The target was a MarR family DNA-binding transcriptional regulator from Romboutsia, or possibly one domain of it. Its binding site was largely helical and mixed hydrophobic side chains with charged ones.

Target sequence: MEFELVNRYKTEINKDFRKYAESVLKEYGFTVANLKYLFIIERNQGINLNEIATELNIDKAMVTRGIKKLVDLGYVNKNQDENDTRAYKLTLSDKGNQILNSLRGIFKEWFDKVTHDFSDEERTIYIKLMKKVYENRVYKS

The starting design was a 74-residue minibinder: SDLSSMSPAELAERREELIDRINDLMYQAMQPYFIPAAYLDPNSPELQEAIDELLRQSAKADEELEAVEEAMAQ

The predicted pose of the binder on its target:
């Protein structure tokens, strides 16, 4: 009985966050799927298309299409490698960095909304219990 | 499995399943940004590998979604 409520609440809470994040991302003109390229470039400034395809283990043509969309939207800079005119180095633009920072703010904003009536004690306990569940996860990788 | 053997209804159902899976995987990949830093080592190779695996699974689901959408357009 109680575990069924917990599972239902987790499912509905996850849906609520996804809807919130999707509505915000839609205003920026890209999908949640496009975020994977931004995360990889943020971590590896100057990475090229072949390296991204290798990291994700997917077809380079798909990477090329996804990156083109992000370049057209102004989130990714595509610079020709001076030593190899067939290669492009990818970096995040200021706008690209701003969107990733805004994404972090989206999670905080949503979290603040759904916990708006927590006392300080309730917030502390909630975070502590979530950590216990995380540390006890059955599969760690 | 074989897209050519799937009905339009089966393709539409598979598309929705893949969209939901991609969103769930990306949501999981974003979760470590919101777990307090005191509970996660930001330089942990294990954390980075977990994120990378989620991104790889999401990218593979994206490839399948593209194939499903092409089959639906046929």
């Amino acid at each position: 009985m109680e575990f069924e409520l917990v599972n239902r609440y987790k499912t509905e809470i996850n849906k609520d966050f996804r809807k919130y994040a999707e509505s915000v991302l839609k205003e920026y003109g890209f999908t949640v799927a496009n975020l994977k390229y931004l995360f990889i470039i943020e971590r590896n400034q100057g990475i090229n298309l072949n390296e991204i395809a290798t990291e994700l283990n997917i077809d380079k043509a798909m990477v090329t299409r996804g990156i083109k969309k992000l370049v057209d939207l102004g989130y990714v800079n595509k610079n020709q490698d001076e030593n190899d005119t067939r290669a492009y180095k990818l970096t995040l633009s200021d706008k690209g960095n701003q969107i990733l920072n805004s994404l972090r703010g989206i999670f905080k904003e949503w979290f603040d909304k759904v916990t708006h009536d927590f006392s300080d004690e309730e917030r502390t306990i909630y975070i502590k219990l979530m950590k216990k569940v995380y540390e006890n996860r059955v599969y760690k990788s | 499995s074989d897209l050519s053997s799937m009905s339009p209804a089966e393709l539409a159902e598979r598309r929705e399943e893949l969209i939901d899976r991609i969103n769930d995987l990306m949501y999981q990949a974003m979760q470590p940004y919101f777990i307090p830093a005191a509970y996660l080592d930001p330089n942990s190779p294990e954390l980075q590998e977990a994120i990378d695996e989620l991104l790889r699974q999401s990218a593979k689901a994206d490839e399948e979604l593209e194939a499903v959408e092409e089959a639906m357009a046929q």

The binder's first helix lay against target Phe17, Val32, Phe39 and Phe107, while its second formed salt bridges with target Lys36, Arg43 and Arg65. All structures and effects on binding were computed rather than measured. Each design was built on the best one so far, called the baseline, and its changes were carried forward only if it ranked higher.

## Design 1

The predicted consequence of I19E/N23F/Y33K was preserved binding. In the first helix, Phe23 packed against target Phe17, Arg18, Ala21 and Val32, where asparagine had only grazed the surface. However, Lys33 lost the tyrosine's contacts with target Phe39 and Arg104, so gain and loss may have cancelled. Position 19 made no stable contact in either form.

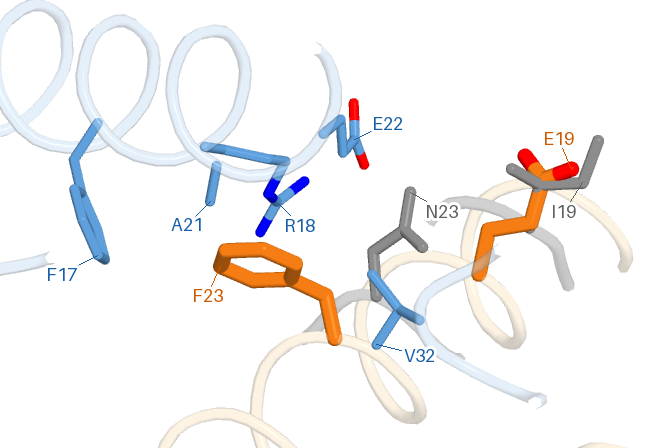
N23F and I19E near target Phe17, Arg18 and Val32, with old side chains gray, new ones orange and target residues blue. The close-ups each come from a single predicted structure, whose polar contacts are dashed; the discussion ignores those that don't recur across predictions.

## Design 2

D20Q/M30S/Y33W/R56Y, spanning both helices, greatly weakened predicted binding. The binder could no longer be placed reliably, leaving no new contacts to interpret. Asp20 had paired with target Arg18, and Met30 had rested against target Phe39, Leu103 and Phe107. Removing that charge and hydrophobic bulk was plausibly costly, although no change was isolated.

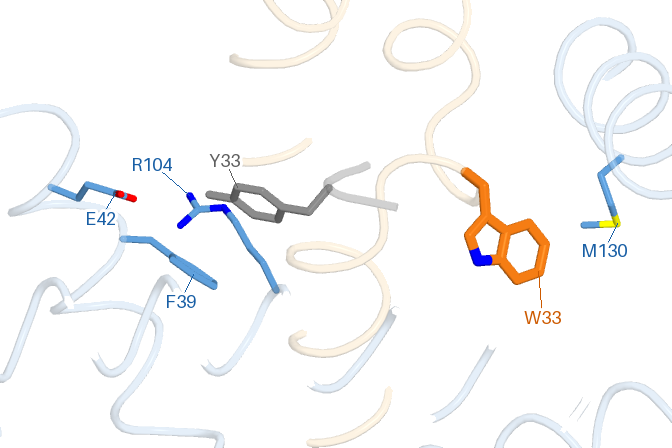
Y33W, laid onto the earlier pose, near target Phe39, Glu42 and Arg104.

## Design 3

In modelled binding, the F34Y/K60R/D62E variant was essentially unchanged. Tyr34 still met target Phe107, and Glu62 kept the salt bridge to target Lys36, as expected of conservative replacements. Hydrogen bonds from position 60 to the target Asn57 backbone and from Ser58 to target Lys36 disappeared without evident net cost.

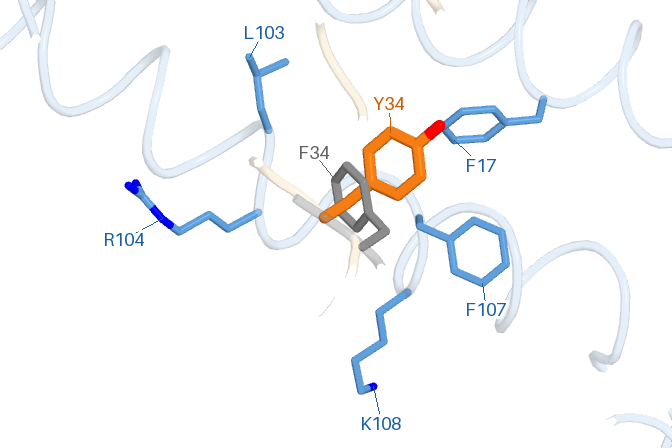
F34Y near target Leu103, Arg104 and Phe107.

## Design 4

Once Y27N was introduced, the binder was predicted to hold the target more loosely. Tyr27, in the first helix, had packed against target Phe17, which the shorter, polar asparagine scarcely reached. Because this change came alone, it suggested that the ring's packing mattered.

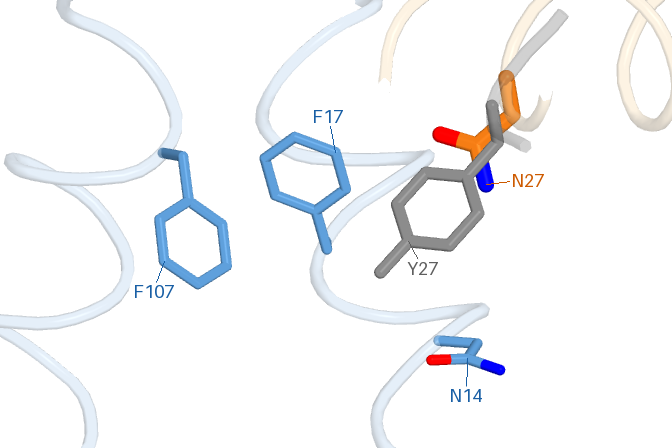
Y27N near target Asn14, Phe17 and Phe107.

## Design 5

Relative to the baseline, F34W/S58D/D62T lowered predicted affinity. Trp34 reached target Phe111 as well as Phe107, while the salt bridge to target Lys36 moved from binder position 62 to 58. The relocated bridge may have been a poor substitute, but the contacts did not clearly explain the decline.

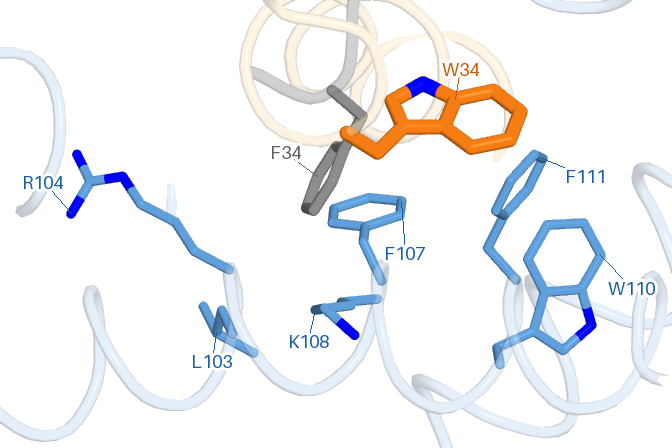
F34W near target Phe107, Trp110 and Phe111.

## Design 6

The computed consequence of N23F/E63Q was stronger binding, and this design became the baseline. Phe23 spread across target Phe17, Arg18, Ala21, Glu22, Leu25 and Val32, whereas Gln63 retained the glutamate's contacts. Binder Glu16 also gained a salt bridge to target Arg18. Covering nonpolar surface with a ring was the likelier source of the gain, although N23F was not tested alone.

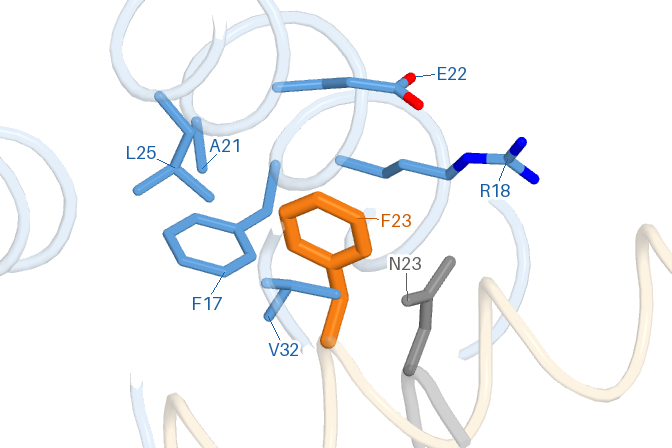
N23F near target Phe17, Ala21, Leu25 and Val32.

## Design 7

Q31M/F34Y/S58V, involving both helices, strengthened predicted binding and was carried forward. Val58 replaced a hydrogen bond to target Lys36 with packing, which lysine's long hydrocarbon stem can support. Tyr34 kept the same neighbors as phenylalanine, and position 31 lost contact with target Met130. The benefit could not be assigned to any one change.

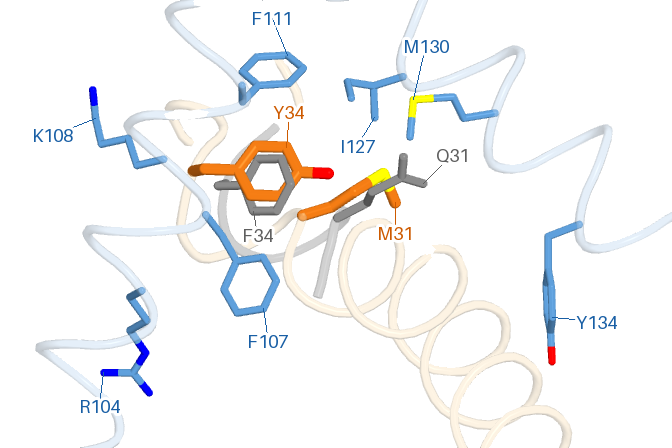
F34Y and Q31M near target Phe107, Phe111 and Met130.

## Design 8

In predicted binding, the E16K/Y27A/D62E/Q63K variant was severely impaired. Reversing the charge at position 16 removed the salt bridge to target Arg18, and Ala27 still touched target Phe17 but lost target Trp110. Glu62 and Lys63 stayed in contact, although the binder shifted. Loss of the Tyr27 ring probably contributed, as in Design 4.

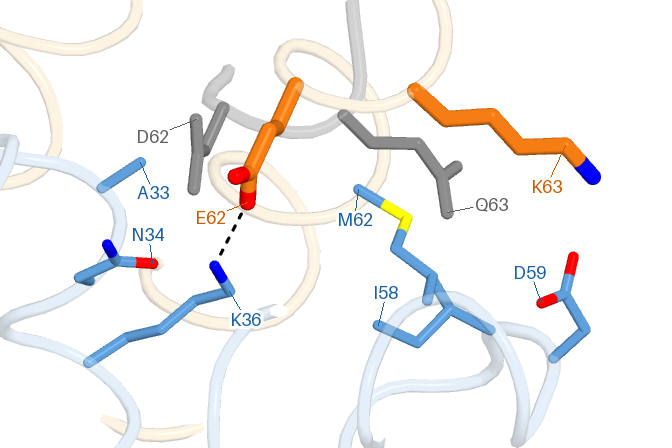
D62E and Q63K near target Ala33, Lys36 and Met62.

## Design 9

With F23N/Y34F/I35F/E46D in place, the binder was expected to bind more loosely. Returning to Asn23 gave up the packing on target Phe17, Arg18, Ala21 and Leu25, a likely cause. In the loop, Phe35 also lost the isoleucine's contacts with target Phe111 and Ile127. Position 46 had hardly engaged the target to begin with.

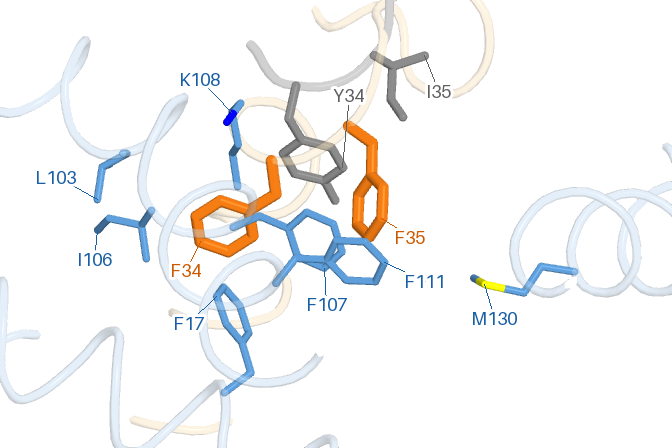
Y34F and I35F near target Leu103, Phe107 and Phe111.

## Design 10

I19K/Y34F kept computed affinity near the baseline. Lys19 still packed against target Arg18, despite bringing like charges together. Phe34 retained target Phe107 while losing target Lys108 and Phe111, suggesting that either aromatic ring could serve in this setting.

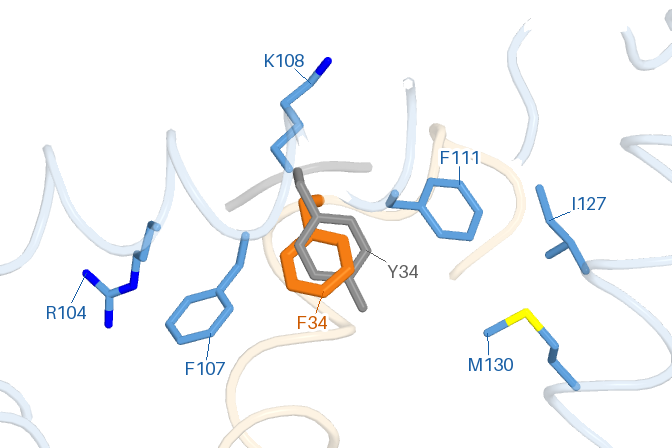
Y34F near target Phe107, Lys108 and Phe111.

## Design 11

The predicted consequence of F23L/D24T/M26E/Y33D was much weaker binding. Leu23 failed to reach target Phe17 and Ala21, Asp33 made no lasting contact, and the binder shifted, with Thr24 now hydrogen bonding to target Arg18. Glu26 put a carboxylate against target Leu35 and Phe39, where methionine had been. Shielding a charge from water without a compensating partner is generally costly, and may have compounded the lost packing.

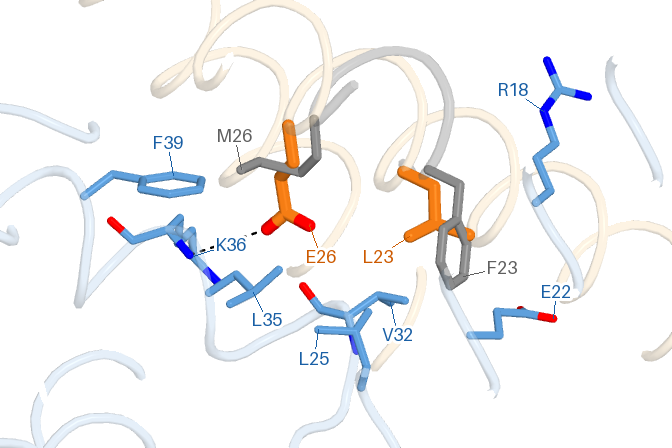
F23L and M26E near target Val32, Leu35 and Phe39.

## Design 12

I19E/Y33K/I35F/A37E, in the first helix and adjoining loop, strengthened modelled binding and gave the next baseline. Glu19 formed a salt bridge with target Arg18, while Lys33 lay against target Phe39 and paired with target Glu42. Phe35 met target Phe107, and Glu37 remained free. The unchanged Tyr34 gained a hydrogen bond to the target Leu100 backbone.

Glu19 and Lys33 had found no stable partners in Design 1, nor had Phe35 in Design 9. Their contacts therefore appeared to depend on the surrounding sequence.

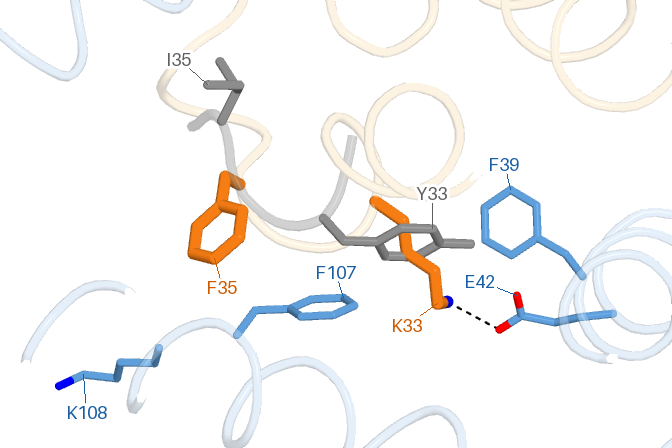
Y33K and I35F near target Phe39, Glu42 and Phe107, with the old binder laid onto the new pose.

## Design 13

In computed binding, the D24Y/D52N/E66D variant was about the same. Tyr24 added packing against target Asn14 and Phe17. In the second helix, however, Asn52 reduced a salt bridge with target Arg43 to a hydrogen bond, and the shorter Asp66 no longer paired with target Arg65. These effects may have offset one another.

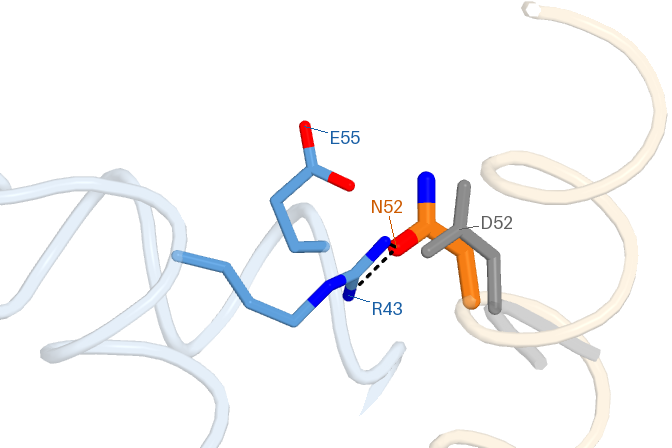
D52N near target Arg43 and Glu55.

## Design 14

Once E19R was made, the binder was predicted to bind more tightly, and the change was kept. Arg19 still packed against target Arg18, but a salt bridge had given way to neighboring like charges, so simple charge pairing did not explain the gain. New contacts elsewhere, from Met31 to target Phe107 and from Arg56 to target Glu55, may have contributed.

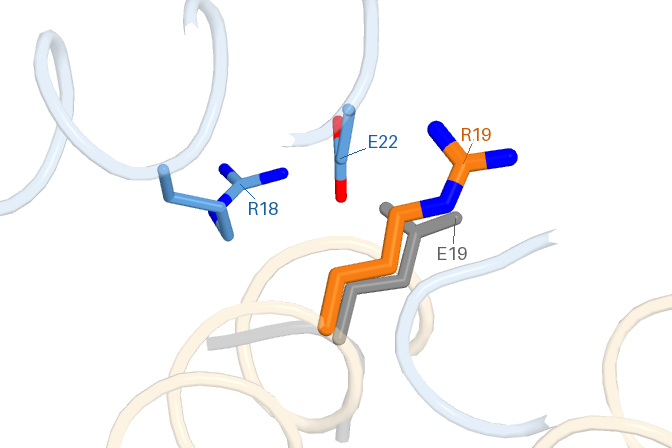
E19R near target Arg18 and Glu22.

## Design 15

Compared with the baseline, Q63E left predicted affinity about level. Glu63 kept target Met62 and added packing on target Ile58 and a hydrogen bond to the target Asp59 backbone, without evident benefit. This neutral reversal supported the inference that Phe23 had driven the gain in Design 6.

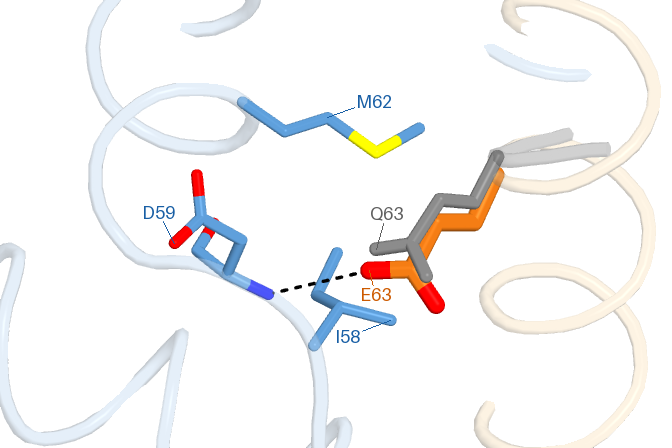
Q63E near target Ile58, Asp59 and Met62.

## Design 16

The modelled consequence of F23V/Y34G/R56P/E66D was far weaker binding. Val23 only brushed the target, and Gly34 lost the tyrosine's contacts with target Phe39, Leu100, Leu103, Arg104 and Phe107. Proline, which lacks a backbone amide hydrogen, may also have disturbed the second helix at position 56. The binder shifted, although Asp66 kept the bridge to target Arg65.

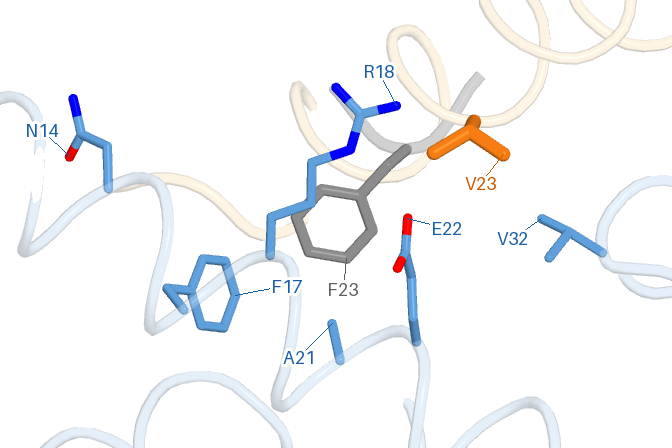
F23V near target Phe17, Arg18, Ala21 and Val32.

## Design 17

F23K/Q48K/D62I, distributed over both helices, sharply weakened predicted binding. The binder took a different pose, with Lys23 beside target Phe111 and Asp112, and Ile62 against target Ile127 and Lys131. Lys48 lost the glutamine's hydrogen bonds to target Arg43. Removing these together with the aromatic packing and the bridge to target Lys36 probably left too little to hold the original arrangement.

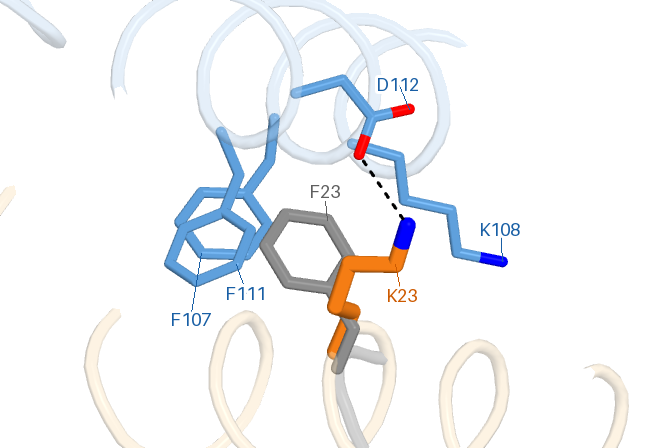
F23K near target Phe111 and Asp112, with the old binder laid onto the new pose.

## The resulting interface

Design 14 was the best overall, with predicted binding far better than at the start. It carried I19R/N23F/Q31M/Y33K/F34Y/I35F/A37E/S58V/E63Q.

Final sequence: SDLSSMSPAELAERREELRDRIFDLMYQAMMPKYFPEAYLDPNSPELQEAIDELLRQVAKADQELEAVEEAMAQ

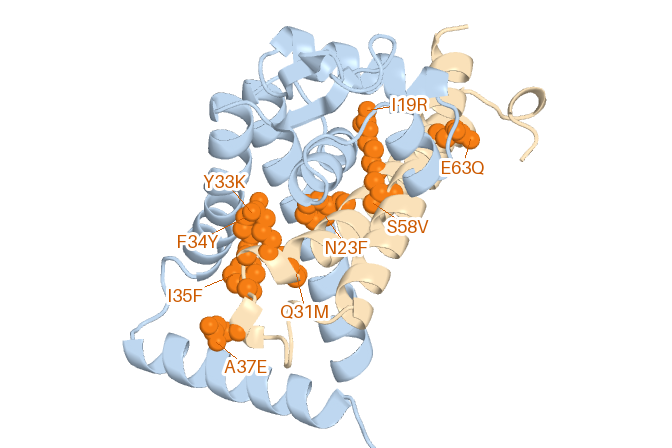
The whole final complex, with the target pale blue, the binder pale orange and side chains that differ from the start as orange spheres.

The predictions favored a first helix with a broad hydrophobic face. The best-supported features were aromatic rings at position 23, over target Phe17, Ala21 and Val32, and at position 27, against target Phe17. Methionines at 26 and 30 covered target Leu35 and Phe39, and tyrosine or phenylalanine at 34 met target Phe107. At the margins, arginine was preferred to glutamate at 19, and lysine at 33 could pair with target Glu42.

Along the second helix, the favored designs kept acidic residues at 52, 62 and 66 opposite target Arg43, Lys36 and Arg65, with a hydrogen-bonding glutamine at 48 and, later, valine at 58. Position 62 tolerated either acid, and 63 either glutamate or glutamine. The predictions disfavored shrinking the aromatic residues, placing charge at 23 or 26, removing the acid at 62 and putting glycine or proline in the helices, although only the loss of Tyr27 was tested alone.